A nanobody against an HMA domain protein from Porphyromonas macacae

The starting design was a nanobody of 126 residues, and the model could not say with confidence how it sat on its target, an HMA domain-containing protein from Porphyromonas macacae.

The target sequence: MEQKEFTVKGMMCEGCSGAVERVVSSLSGVQKARVILKEALLIVDYNPQTVSPESIARAVSDAGYEMIL

The starting nanobody: QVQLVESGGGLVQPGGSLRLSCAASGSIAIYVISGWYRQAPGKQRELVAHIQDGVSTNYADSVKGRFTISRDNAKNTVYLQMNSLKPEDTAVYYCNEERFYRDSSTGRIRRSEDSWGQGTQVTVSS

Every structure and every effect on binding described here came from computation, with no experiment behind it. Residues are numbered sequentially along each chain, without an antibody numbering scheme. Each mutant of the nanobody was compared with the parent sequence, meaning the best design up to that point.

We begin with S to L at position 105, in CDR3. With the parent unplaced, the serine had no known partner. The calculation was essentially indifferent. The leucine mutant also lacked a reliable pose, and the starting design remained the parent.

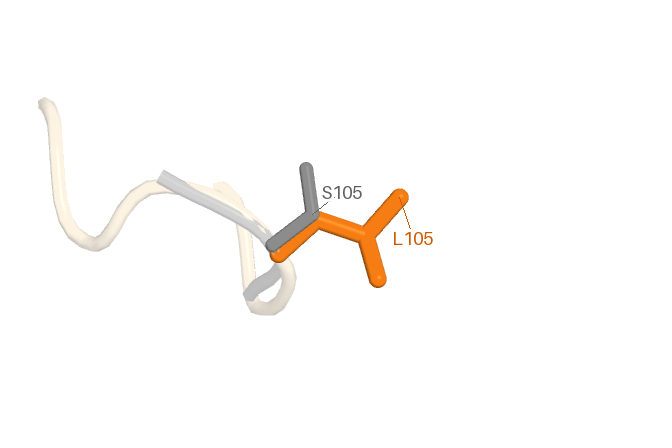
S to L at position 105, with no target residue near enough to draw; in close-ups the old side chain is gray, the new one orange and target residues blue. Throughout, dashed lines are the polar contacts of just the one model drawn; the text follows the consensus of the predictions, so the two can differ.

Further along CDR3 came R to Y at position 111, another residue with no assignable contacts. This was disfavored by the calculation. Neither version could be placed reliably, which left no structural explanation.

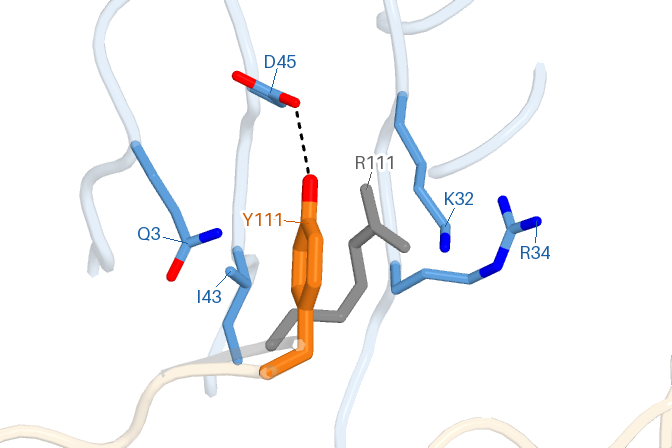
R to Y at position 111, with target Q3, K32, R34, I43 and D45.

The next mutant paired I to F at position 33, in CDR1, with F to T at position 100, in CDR3. Neither original residue had a defined contact. The result was about level with the parent, which was kept. A pose did emerge, with F33 against target R34, V35 and I36 and T100 grazing target I36 and I43, but it brought no predicted advantage.

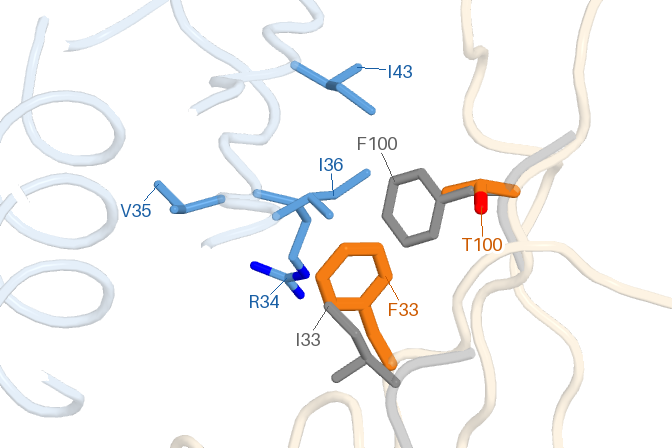
I to F at position 33 and F to T at position 100, with target R34, V35, I36 and I43.

Then came I to V at position 109 and R to Y at position 110, CDR3 neighbors with no established partners. The calculation strongly favored the pair, and this became the parent sequence. V109 made a backbone hydrogen bond to target E5 and rested on target L41 and I43, while Y110 only brushed target Q3. A compact hydrophobic side chain plausibly suited those strand residues, although the credit cannot be divided between the mutations.

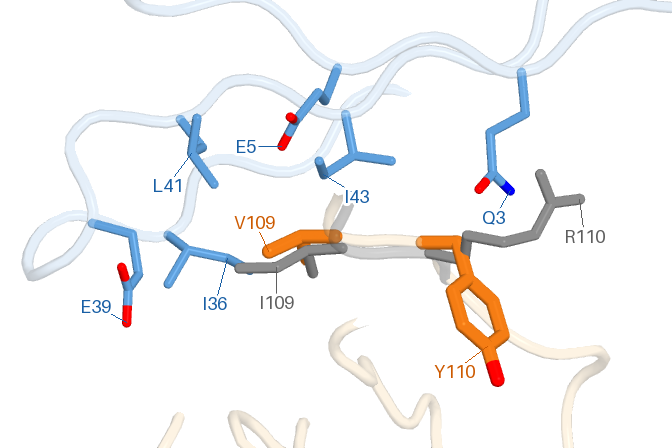
I to V at position 109 and R to Y at position 110, with target Q3, E5, L41 and I43.

On this parent, R to Y at position 111 was tried again. The arginine now had a backbone hydrogen bond to target Q3 and a salt bridge with target D45, and lay against the similarly charged target K32. The mutant was heavily disfavored, and its pose became uncertain. Tyrosine cannot form that salt bridge, which may have mattered in this particular arrangement.

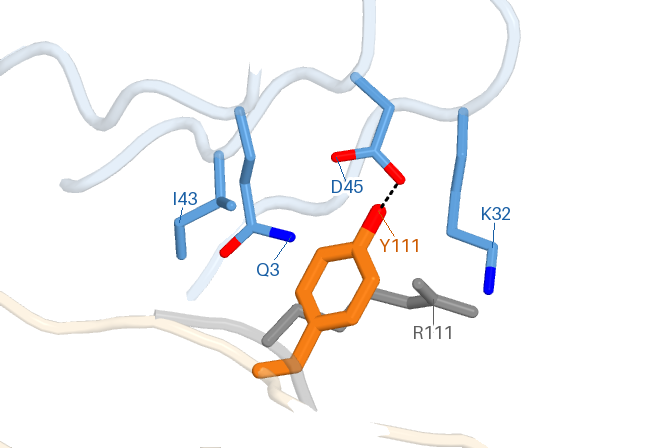
R to Y at position 111, with target Q3, K32, I43 and D45.

Next was R to P at position 102, where the CDR3 arginine formed a salt bridge with target E39. This was also strongly disfavored by the calculation. No dependable pose remained. Losing the charge pair is a likely cause, though proline could also have distorted the loop.

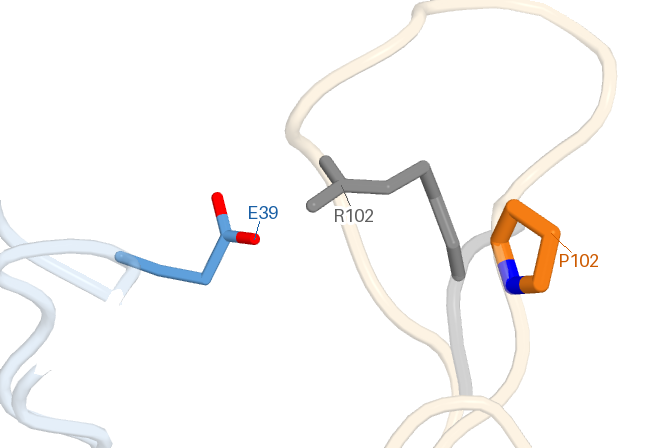
R to P at position 102, with target E39.

A triple mutant combined Y to R at position 31, Q to Y at position 52 and R to T at position 111. Y31 had leaned on target I36, Q52 in CDR2 had skimmed target E21, and R111 had engaged target Q3, K32 and D45. The calculation disfavored it by a wide margin. The nanobody could no longer be placed, and with all three loops altered, no single cause stood out.

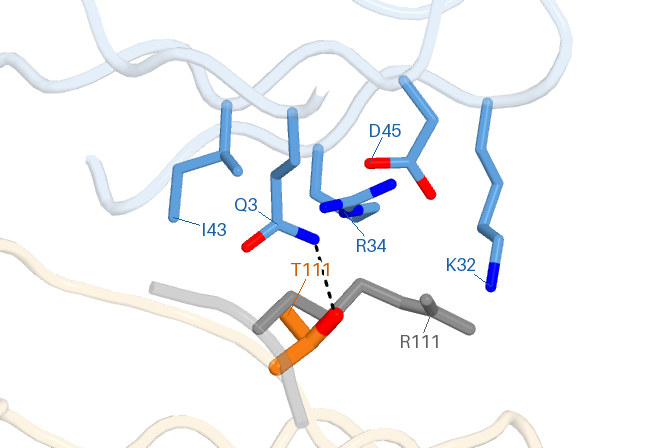
R to T at position 111, with target Q3, K32, R34, I43 and D45.

Another combined I to F at position 30, R to G at position 102 and Y to L at position 110. I30 had a backbone hydrogen bond to target K38, R102 paired with target E39, and Y110 lightly touched target Q3. This too was sharply disfavored, leaving no trustworthy pose. The missing E39 salt bridge was a suspect again, though either companion mutation could have contributed.

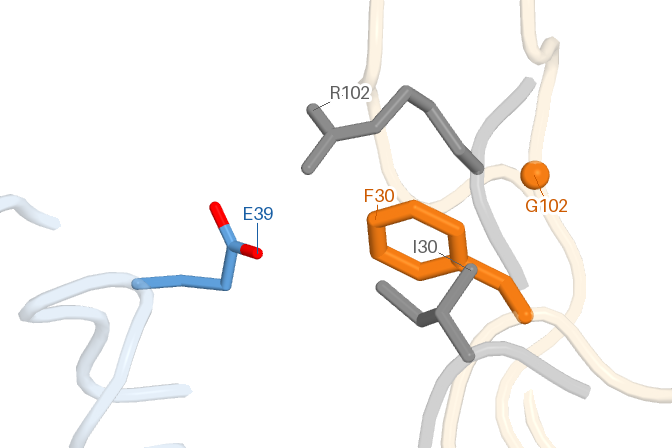
I to F at position 30 and R to G at position 102, with target E39.

The following mutant carried I to V at position 33, R to D at position 102 and R to T at position 111. I33 had rested on target R34, and the arginines had paired with target E39 and D45, respectively. It was greatly disfavored, and the placement was lost. Aspartate would be expected to repel E39, but its effect was not tested alone.

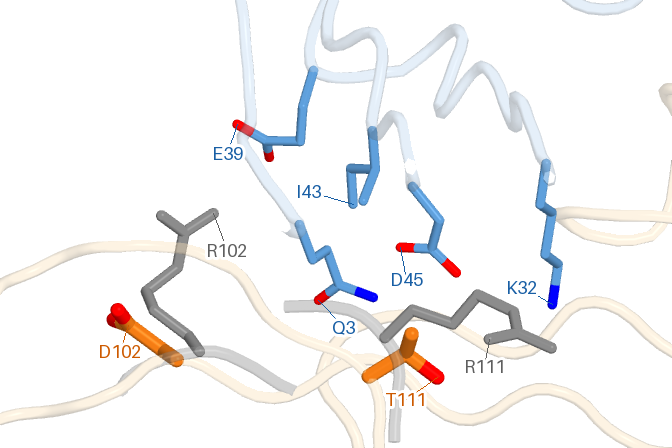
R to T at position 111 and R to D at position 102, with target Q3, K32, E39, I43 and D45.

Now consider I to D at position 30, D to S at position 53 and R to Y at position 111. I30 had its backbone hydrogen bond to target K38, D53 in CDR2 formed a salt bridge with that same lysine, and R111 met target Q3, K32 and D45. The calculation favored this combination, and it became the parent sequence.

The pose shifted. D30 had no stable partner, S53 lay against target K38, and Y111 kept the backbone bond to target Q3 and the contact with target K32. The nanobody's Y31 gained packing and a hydrogen bond with target E39, its H50 settled against target R34, and its D114 lost a salt bridge with target K32. Since Y111 alone had been heavily disfavored on the same parent, one or both accompanying mutations apparently allowed an arrangement that suited it, with no positive charge at 111 beside K32.

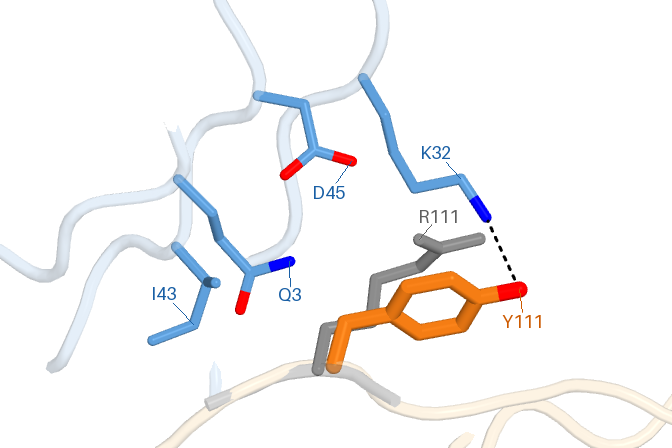
R to Y at position 111, with target Q3, K32, I43 and D45.

From there came Y to D at position 31, T to D at position 57 and Y to F at position 111. Y31 had contacted target I36 and E39, T57 in CDR2 had touched target L37 and made a backbone-to-backbone hydrogen bond with target G18, and Y111 had met target Q3 and K32. The mutant was strongly disfavored and could not be positioned reliably. New negative charges near acidic E39 and hydrophobic L37 may have been to blame.

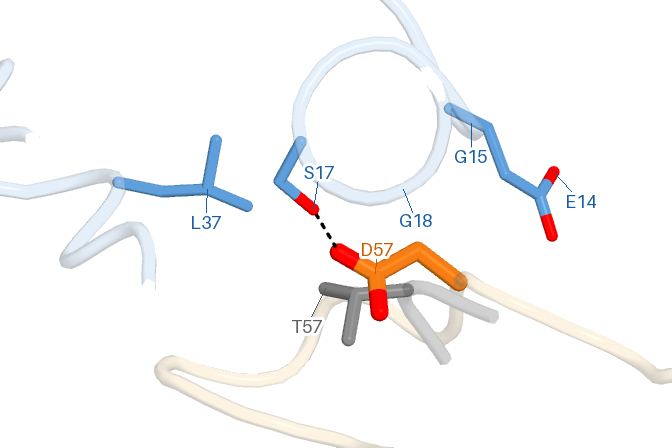
T to D at position 57, with target E14, G15, S17, G18 and L37.

Back in CDR3, F to N at position 100 was joined by R to Y at position 102. The phenylalanine had covered target R34, I36 and I43, and the arginine still paired with target E39. The calculation heavily disfavored the pair, giving no secure pose. Either the lost hydrophobic cover or the lost charge could explain that.

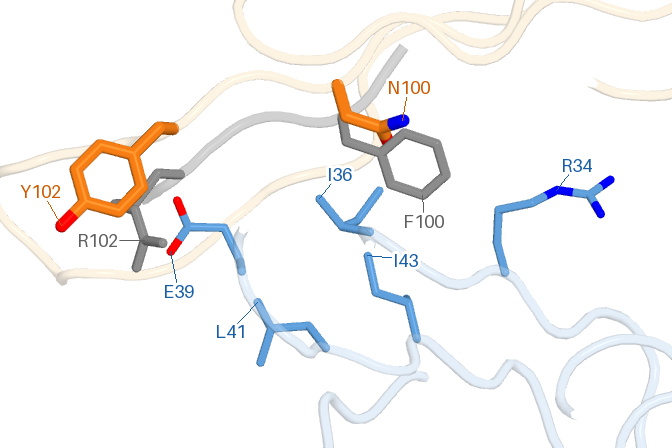
F to N at position 100 and R to Y at position 102, with target R34, I36, E39, L41 and I43.

Then came E to D at position 113, a CDR3 residue with no lasting target contact. It was favored by the calculation and carried into the parent sequence. The shorter aspartate found no steady partner either, and the nanobody's S53 eased away from target K38. The contacts do not explain this gain.

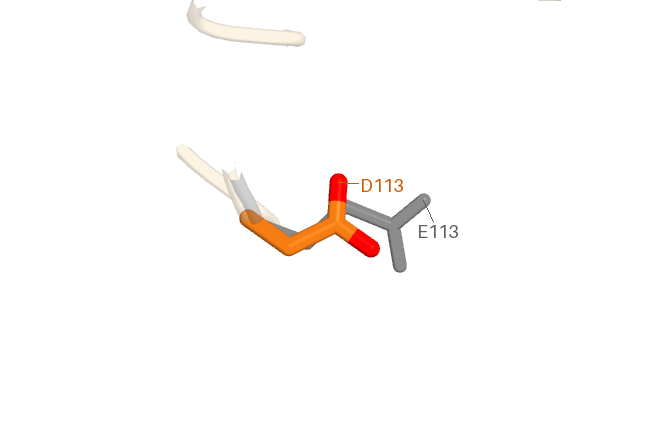
E to D at position 113, with no target residue near enough to draw.

The next mutant had Y to A at position 31, F to N at position 100 and R to Y at position 108. Y31 had contacted target I36 and E39, F100 target R34, I36 and I43, and R108 target E5. It was disfavored by a large margin, with no convincing placement. Removing both aromatic rings from around I36 probably cost packing, though the change at 108 could also have counted.

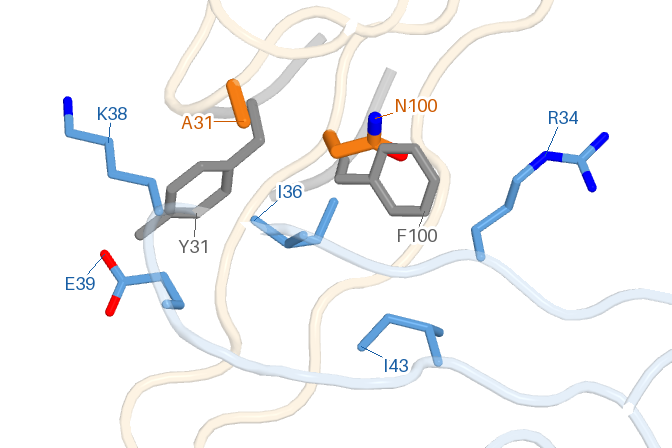
F to N at position 100 and Y to A at position 31, laid onto the earlier design's pose, with target R34, I36, K38, E39 and I43.

In CDR2, Q to A at position 52 was paired with N to K at position 58. Q52 now hydrogen-bonded to the backbone of target V35 and L37 and lay against L37, while N58 just reached target G18 and E21. The calculation strongly disfavored this mutant, whose pose was unresolved. Alanine has no amide to make those bonds, a plausible but unisolated cause.

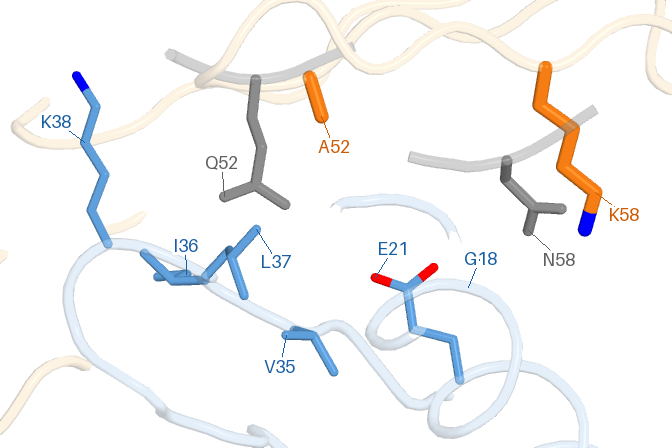
Q to A at position 52 and N to K at position 58, with target G18, E21, V35, I36, L37 and K38.

Another pairing was I to M at position 33 with V to R at position 109. I33 had sat against target R34 and I36, and V109 on target L41 and I43, with its backbone bond to target E5. This was sharply disfavored, and confidence in the pose vanished. A long, charged arginine seems ill suited to that hydrophobic patch, although methionine may have shared the blame.

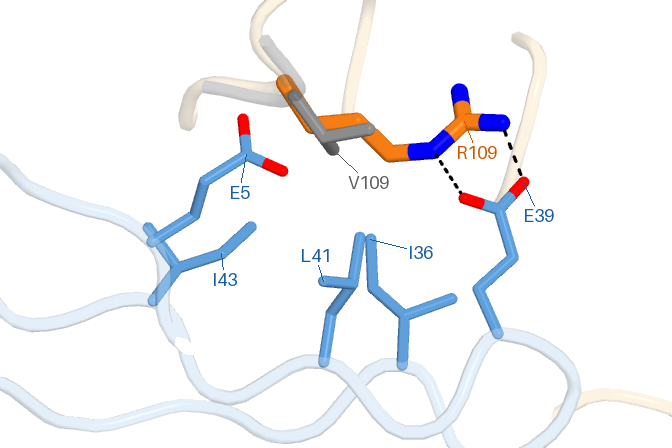
V to R at position 109, with target E5, I36, E39, L41 and I43.

Then S to Y at position 53 was combined with Y to V at position 111. The serine had only grazed target K38, and the tyrosine had contacted target Q3 and K32. The calculation greatly disfavored the mutant and could not settle its position. Added bulk at 53 or reduced cover of K32 might have been responsible.

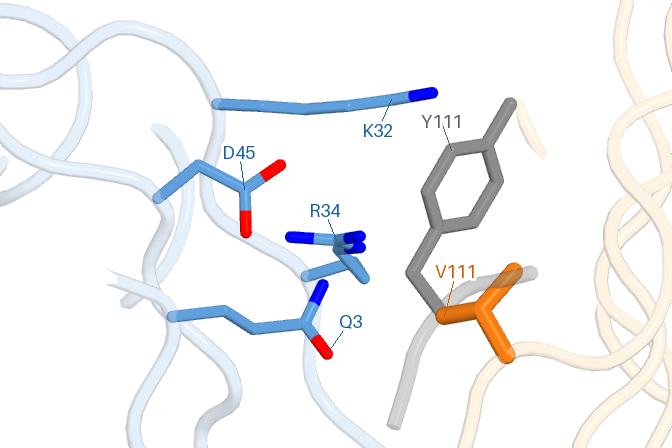
Y to V at position 111, with target Q3, K32, R34 and D45.

The best design overall was therefore the parent carrying D30, S53, V109, Y110, Y111 and D113. It was strongly favored over the start, with a confidently predicted interface.

Its sequence: QVQLVESGGGLVQPGGSLRLSCAASGSIADYVISGWYRQAPGKQRELVAHIQSGVSTNYADSVKGRFTISRDNAKNTVYLQMNSLKPEDTAVYYCNEERFYRDSSTGRVYYSDDSWGQGTQVTVSS

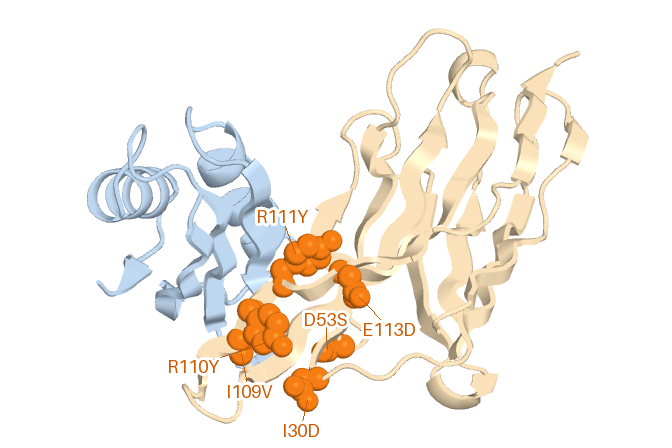
The final complex, with the target pale blue, the nanobody pale orange and side chains that differ from the start as orange spheres.

So what does this target want? The predictions favor hydrophobic cover over its strands: the binder's F100 on target R34, I36 and I43, its Y31 and I33 around target I36, and a compact V109 on target L41 and I43. Backbone hydrogen bonds at binder positions 109 and 111 held target E5 and Q3, with Y111 against target K32.

Around that patch, the predictions favor matched polar partners. Target E39 took a positive R102 and a hydrogen bond from Y31, while the backbone of target V35 and L37 met the amide of Q52. The binder's E98 paired with target K32 and R34, and its S56 bonded to target E14, though neither was varied. Its T57 made a backbone bond with target G18.

The predictions argue against removing the positive charge at 102 and, less certainly because those mutations came in groups, against stripping the rings from 31 and 100, losing the amide at 52, or putting charge at 57 or 109. They also favor judging mutations in context, since tyrosine at 111 was disfavored alone and favored alongside D30 and S53.